Interviewer: An arginine on a strand, beside a hydrophobic patch, marks this site on an HTH hxlR-type domain-containing protein from Nitrososphaerota. The target sequence is: METDPTKPKDFMKNCPIDNTFKIIGKKFTIHIIRNMAMFGQTRFNQMIGSIEDVNPKTLSARLKEMEKSGLITRKVYDEAPIRVEYNLTKKGKDLQGILDQMAAFSMKHDPKKIFKDGKPHTYKQVFKKPVALLN

The starting minibinder is: SRIYAEIVRVMAALSRGVPDIYVYKLNFVLRQMIRNQRRTGVARFTRSDLETLEFVVEEILADPEVDDPESRRLAEELLELVREAKARQ

The predicted pose of the binder on its target:
């Protein structure tokens, strides 16, 4: 029985959307990525202070899962208090396009929730750059 | 003193391998010690700080997710130091 790569169900072992959802679909994971990619956050305490409703136990679990998934690296500096820094990997940075499209969706479909003027805007109009694309 | 400096050294080493919930809790104790040091000029853990630290280390040792030998060795070392420091007070 031959597989046909032009027919995705015959070519693919798994759904790529489902695979990505398993990586980023838990509560807070996408907010951690947003804060690292868009706000330059690298510290546990920055994230606790800025991600609404996250507690330290849940944040710790998400960061461990994200490290295991290859989205972030963790570095511990020999200081007091102990400094731990997280940084996005190439794989983690490649999620930027997903974040951009999530923003674009809300800007188009829910402008009254997003903008003071209540009018739709495109991602490019707001950020002066196109939505990031994988290559 | 020497025992408090050793406690800080082992806390830093332990923080490399344990989940960040524990680093967060260890840093709470370190910030209290640093605040006292800035006020008094002396690096010292209070009895309350040492009791909190002992509890956190016991949590680490009870956590099945902390199973690597180096982290477990460091946690056991830290527990011993904390208990010795408490005994000296």
């Amino acid at each position: 029985m031959e597989t046909d790569p032009t027919k995705p169900k015959d070519f693919m072992k798994n759904c790529p959307i489902d695979n990505t959802f398993k990586i980023i679909g838990k509560k807070f994971t996408i907010h951690i990525i947003r804060n690292m990619a868009m706000f330059g956050q690298t510290r546990f305490n920055q994230m606790i202070g800025s991600i609404e409703d996250v507690n330290p136990k849940t944040l710790s679990a998400r960061l461990k899962e994200m490290e295991k998934s290859g989205l972030i690296t963790r570095k511990v500096y020999d200081e007091a208090p102990i400094r731990v820094e997280y940084n996005l990997t190439k794989k983690g940075k490649d999620l930027q396009g997903i974040l951009d499209q999530m923003a674009a969706f809300s800007m188009k479909h829910d402008p009254k929730k997003i903008f003071k003027d209540g009018k739709p805007h495109t991602y490019k109009q707001v950020f002066k750059k196109p939505v990031a694309l994988l290559n | 003193s020497r025992i408090y400096a050793e406690i800080v050294r082992v806390m830093a080493a332990l923080s490399r391998g344990v989940p960040d919930i524990y680093v967060y809790k260890l840093n709470f104790v370190l910030r209290q010690m640093i605040r006292n040091q800035r006020r008094t000029g002396v690096a010292r853990f209070t009895r309350s700080d040492l009791e909190t630290l002992e509890f956190v280390v016991e949590e680490i040792l009870a956590d099945p997710e902390v199973d690597d030998p180096e982290s477990r060795r460091l946690a056991e070392e830290l527990l011993e130091l904390v208990r010795e420091a408490k005994a000296r007070q």

How do they meet?

Designer: That arginine, target R74, meets the end of the binder's first helix and the start of its second, which runs across target F44, P56, P81 and I82. The structures are computed, and every effect on binding is a judgment drawn from a predicted interface, not a measurement.

Interviewer: Can I order S15→W + D20→E + Y24→M without expecting to lose binding?

Designer: Binder S15 touches target R74 and I82, D20 salt-bridges R74, and Y24 rests on F44 and P56. No, predicted binding drops sharply. No reliable pose emerges, so the cause is unclear.

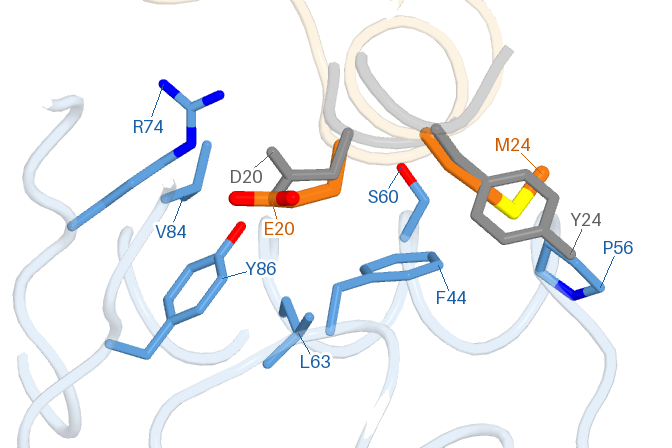
D20→E + Y24→M overlaid on the earlier pose near target F44, P56 and R74, with old side chains gray, new ones orange and target residues blue. These views use one predicted model apiece and draw its polar contacts as dashes; the discussion ignores those that don't recur across predictions.

Interviewer: Will the target be bound less tightly after A12→M + D20→Q?

Designer: A12 grazes target V76, D78 and I82, while D20 bonds to R74, S60 and Y86. No, about equally tightly in the prediction. But the pose differs, with Q20 on target V126 and M12 lacking a steady partner. We keep the start.

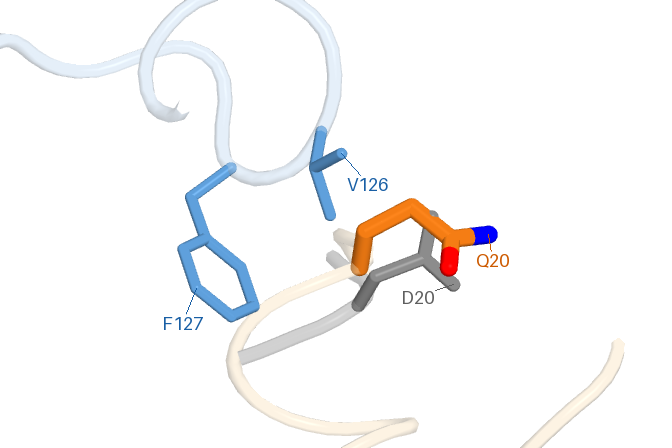
D20→Q near target V126 and F127, with the old binder overlaid on the new pose.

Interviewer: How does binding shift, if at all, with R16→G + Y24→F?

Designer: R16 touches target R74 and V76, and Y24 covers F44 and P56. Predicted binding shifts far downward, with no dependable pose. Glycine may loosen the helix, but neither change is isolated.

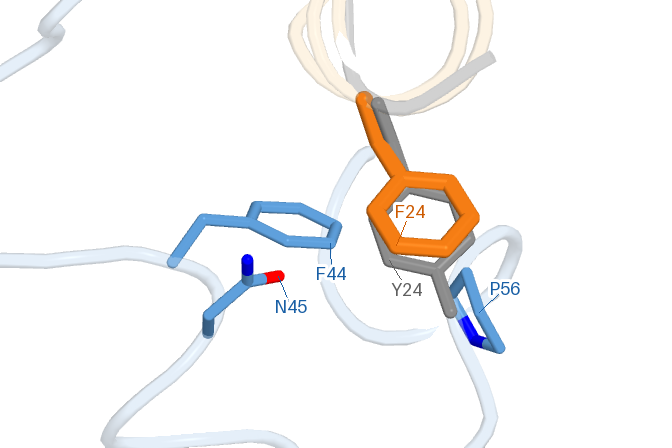
Y24→F overlaid on the earlier pose near target F44, N45 and P56.

Interviewer: Is A12→I affinity-enhancing, affinity-reducing or neutral?

Designer: The alanine only brushes target V76, D78 and I82. The change is predicted to enhance affinity. I12 lies against target D78 and E79, probably bridging a gap, and binder L30 gains target A80. This becomes the working design.

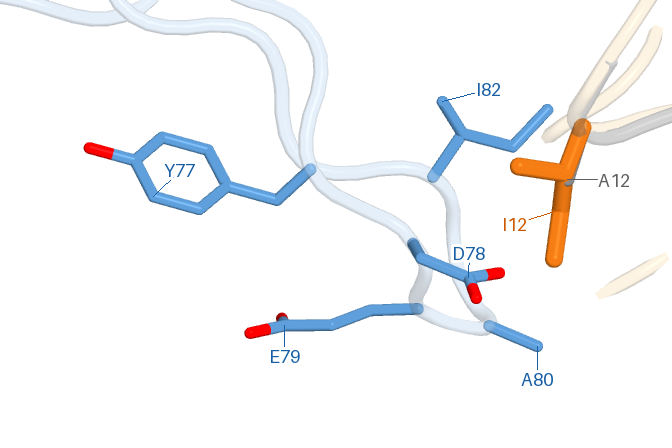
A12→I near target D78, E79 and I82.

Interviewer: Can I safely order D20→M?

Designer: D20 touches target F44 and bonds to S60, R74 and Y86. No, expect much weaker binding. There is no trustworthy pose, perhaps because methionine cannot replace the aspartate's polar bonds in this setting.

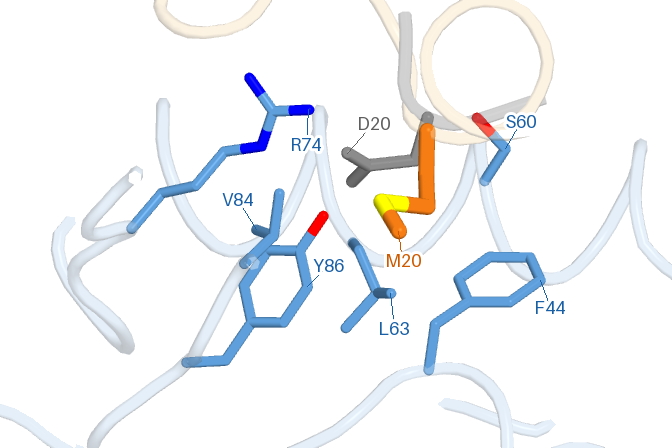
D20→M near target F44, R74 and Y86.

Interviewer: Does S15→A + P19→E loosen the grip?

Designer: S15 contacts target R74 and I82, while P19 skims S60. No, the modelled grip is about equal. A15 keeps serine's contacts, E19 salt-bridges target K64, and binder V18's backbone bonds to target R74. The extra contacts bring no clear gain, so neither change is kept.

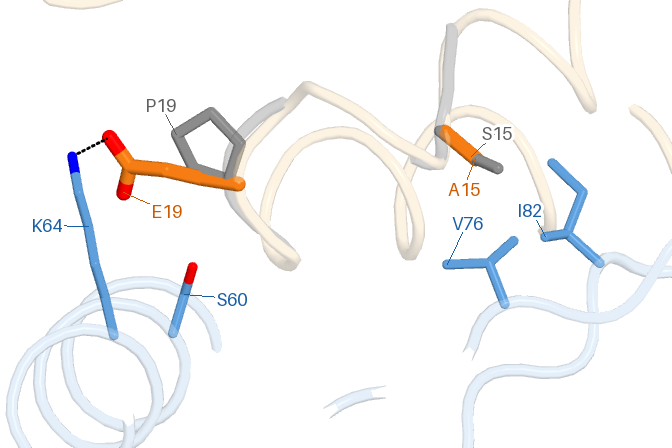
S15→A + P19→E near target S60, K64 and I82.

Interviewer: Which way, if any, does D20→M + I21→Y move binding?

Designer: D20 pairs with target R74, and I21 meets P56, K57 and S60. Computed binding falls steeply, without a settled pose. D20→M alone does likewise, so this says little about tyrosine.

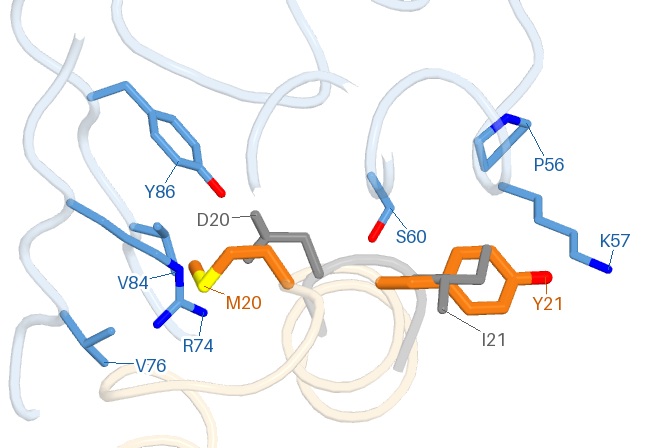
D20→M + I21→Y overlaid on the earlier pose near target P56, K57 and R74.

Interviewer: How would you classify Y24→F + E65→T?

Designer: Y24 sits on target F44 and P56, and E65 salt-bridges K64. Affinity-reducing, by prediction. F24 trades target P56 for N45, and T65 hardly reaches K64. Either loss could matter.

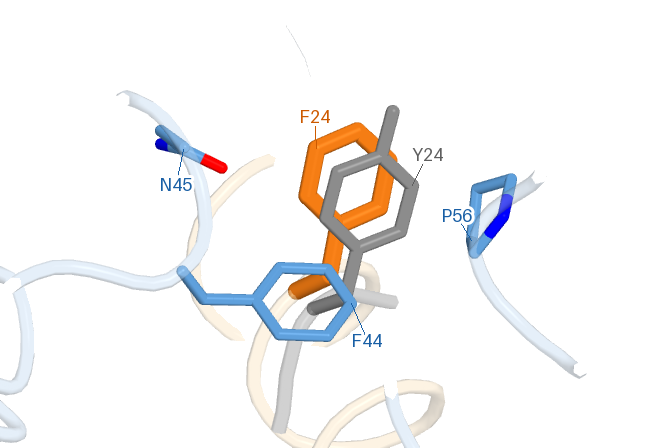
Y24→F near target F44, N45 and P56.

Interviewer: Could I order E65→H without worry?

Designer: This replaces only the glutamate paired with target K64. No, binding is expected to drop. Histidine scarcely meets that lysine, suggesting the salt bridge contributes.

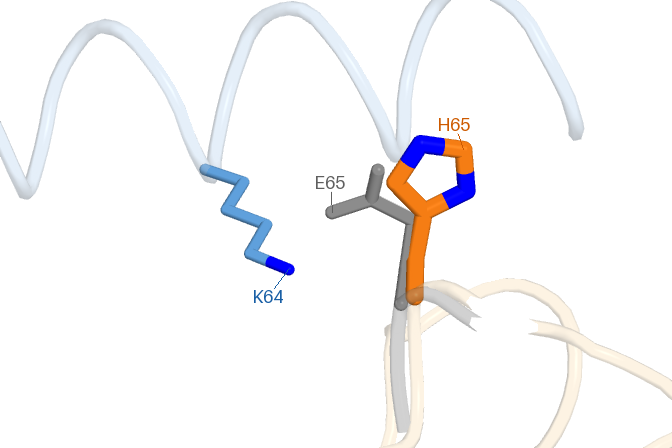
E65→H near target K64.

Interviewer: Is the target held less tightly after I12→H + S15→I + R31→Q?

Designer: I12 touches target D78 and E79, S15 meets R74 and I82, and R31 leans on P81. Yes, far less tightly, as modelled. Without a credible pose, I cannot divide the blame.

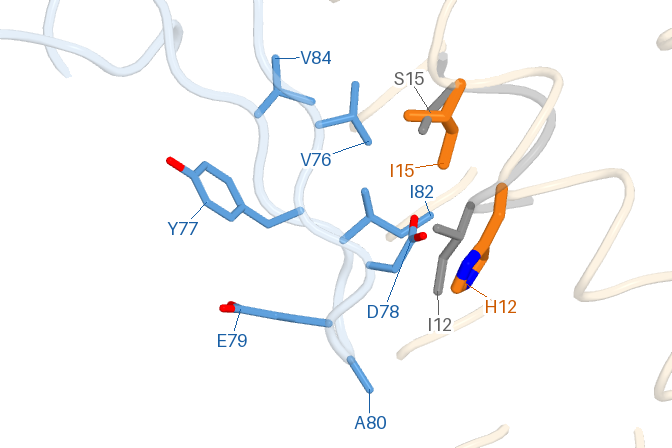
I12→H + S15→I near target V76, D78, E79 and I82.

Interviewer: What shift, if any, comes with S15→V + Y24→M?

Designer: S15 adjoins target R74 and I82, and Y24 spans F44 and P56. The predicted shift is steeply downward. V15 adds target V76, but M24 loses P56, and binder I12 and V23 lose target E79 and I82 respectively. Crowding by valine or loss of the aromatic ring may disturb the fit.

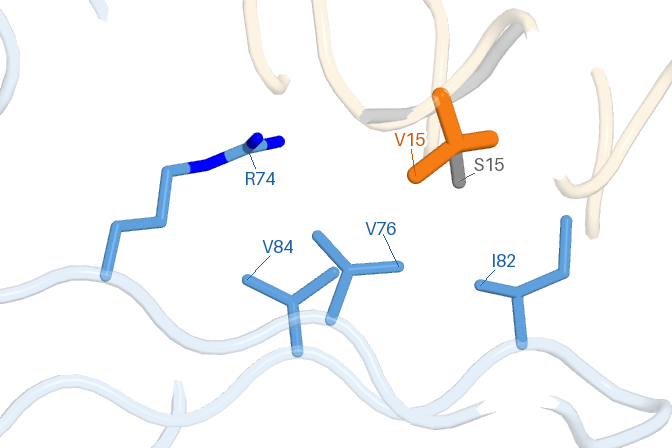
S15→V near target R74, V76 and I82.

Interviewer: Classify V18→I + P19→E + D20→M.

Designer: V18 grazes target R74, P19 grazes S60, and D20 bonds to both and to Y86. Predicted to be affinity-enhancing. The I18 backbone bonds to target R74, E19 touches K64, and M20 nestles against F44 and V84. Since methionine alone fares badly, the altered loop may help it use that hydrophobic patch. All three join the working design.

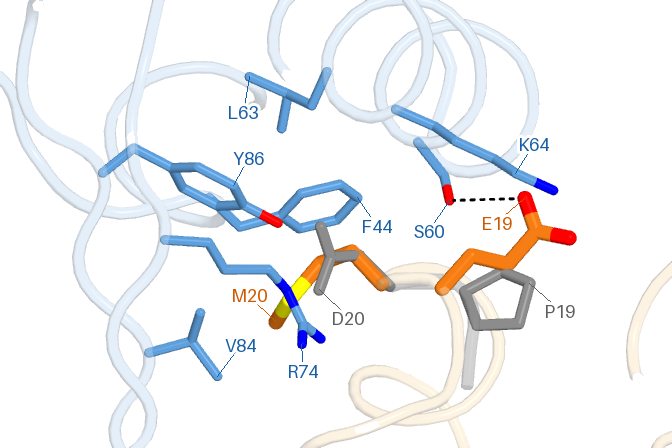
P19→E + D20→M near target F44, K64 and V84.

Interviewer: Can I order S15→A + I21→Y and expect to keep binding?

Designer: S15 still meets target R74 and I82, and I21 touches P56, K57 and S60. Yes, predicted binding improves. The new residues keep much the same partners, and E19 slips off target K64, so contacts don't explain the gain. Both changes carry forward.

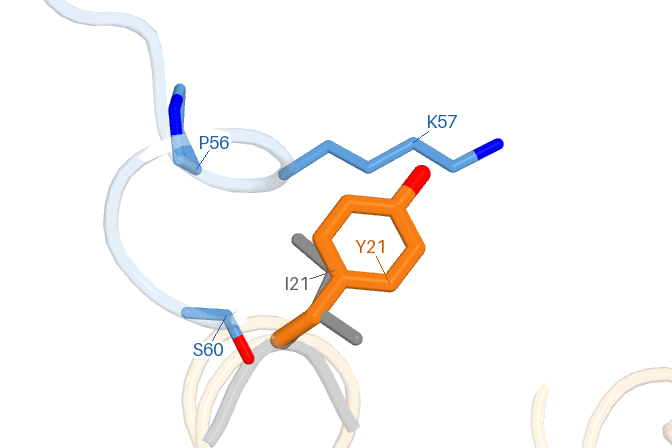
I21→Y near target P56, K57 and S60.

Interviewer: Will A15→L + R31→Q weaken the hold?

Designer: A15 contacts target R74 and I82, and R31 touches P81. Yes, the computed hold is much weaker. Those contacts survive and salt bridges form elsewhere, but binder I12 loses target D78 and E79, and binder R16 no longer rests on target V76. Leucine may wedge the first helix away.

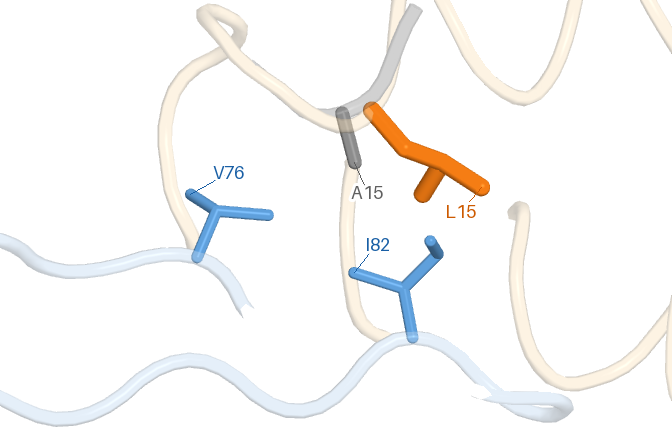
A15→L near target V76 and I82.

Interviewer: Does binding move with I12→F + A15→W?

Designer: I12 lies along target D78 and E79, and A15 against R74 and I82. It moves far downward in the prediction. No convincing pose appears, possibly because the rings are too bulky.

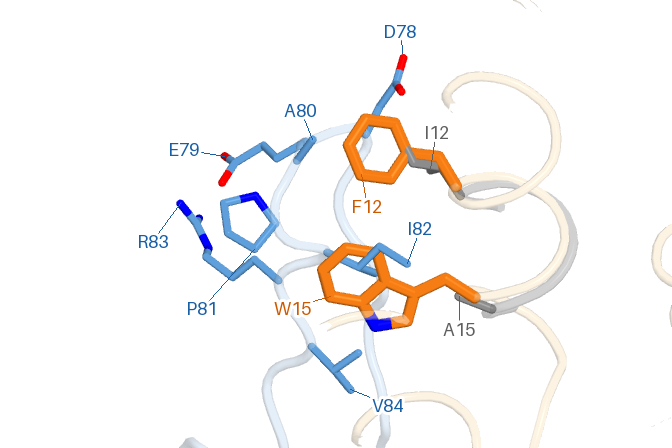
I12→F + A15→W overlaid on the earlier pose near target D78, E79 and I82.

Interviewer: Where does A15→G fall: enhancing, reducing or neutral?

Designer: Alanine touches target I82 and bonds to R74 through its backbone. Strongly reducing for predicted affinity, and the pose becomes uncertain. Removing the methyl group probably costs packing, helix stability or both.

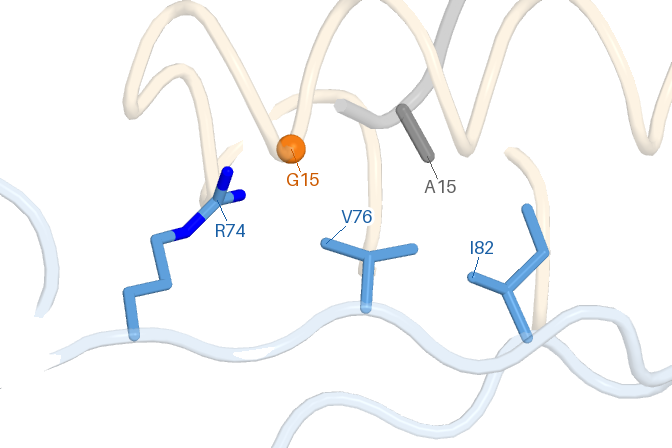
A15→G overlaid on the earlier pose near target R74, V76 and I82.

Interviewer: Is Y21→F safe to order?

Designer: Y21 rests on target P56 and K57, with a backbone bond to S60. Yes, predicted binding holds about steady. F21 keeps those contacts, so the hydroxyl seems dispensable. The working design retains tyrosine.

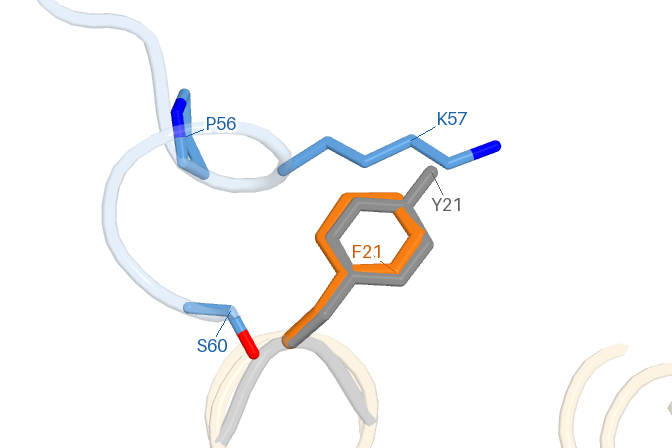
Y21→F near target P56, K57 and S60.

Interviewer: Which design is best overall?

Designer: The one carrying A12→I + S15→A + V18→I + P19→E + D20→M + I21→Y. It is predicted to bind far better than the start, with a confidently modelled interface. Its sequence is: SRIYAEIVRVMIALARGIEMYYVYKLNFVLRQMIRNQRRTGVARFTRSDLETLEFVVEEILADPEVDDPESRRLAEELLELVREAKARQ

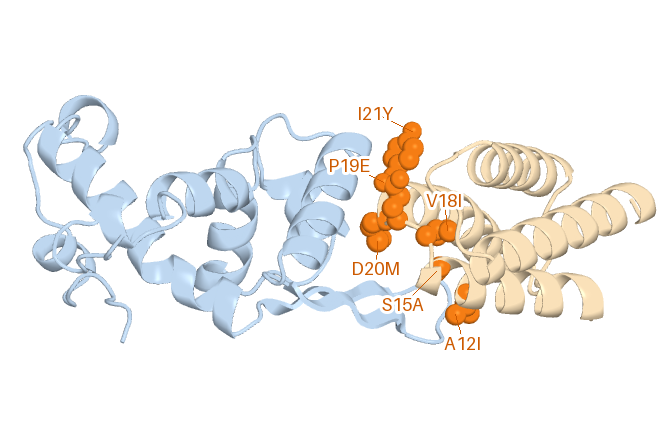
The whole final complex, with the target pale blue, the binder pale orange and side chains that differ from the start as orange spheres.

Interviewer: So what does this target want from a binder?

Designer: On the first helix, the predictions favor isoleucine at 12 against target D78 and E79, and a small side chain at 15, alanine or serine, beside target I82. The binder's backbone at 15, 16 and 18 holds target R74.

On the second helix, they favor methionine at 20 against target F44 and V84 when I18 and E19 accompany it. With the original loop, aspartate suits that spot. Position 21 accepts either tyrosine or phenylalanine over target P56 and K57. Keep binder Y24 on target F44 and P56, binder V23, N27, L30, R31 and I34 around target P81 and I82, and an acidic residue at 65 for target K64.

Avoid glycine at 15 and losing the charge at 65. Bulk at 15 and replacements for Y24 also look unfavorable, though that evidence comes only from combined changes.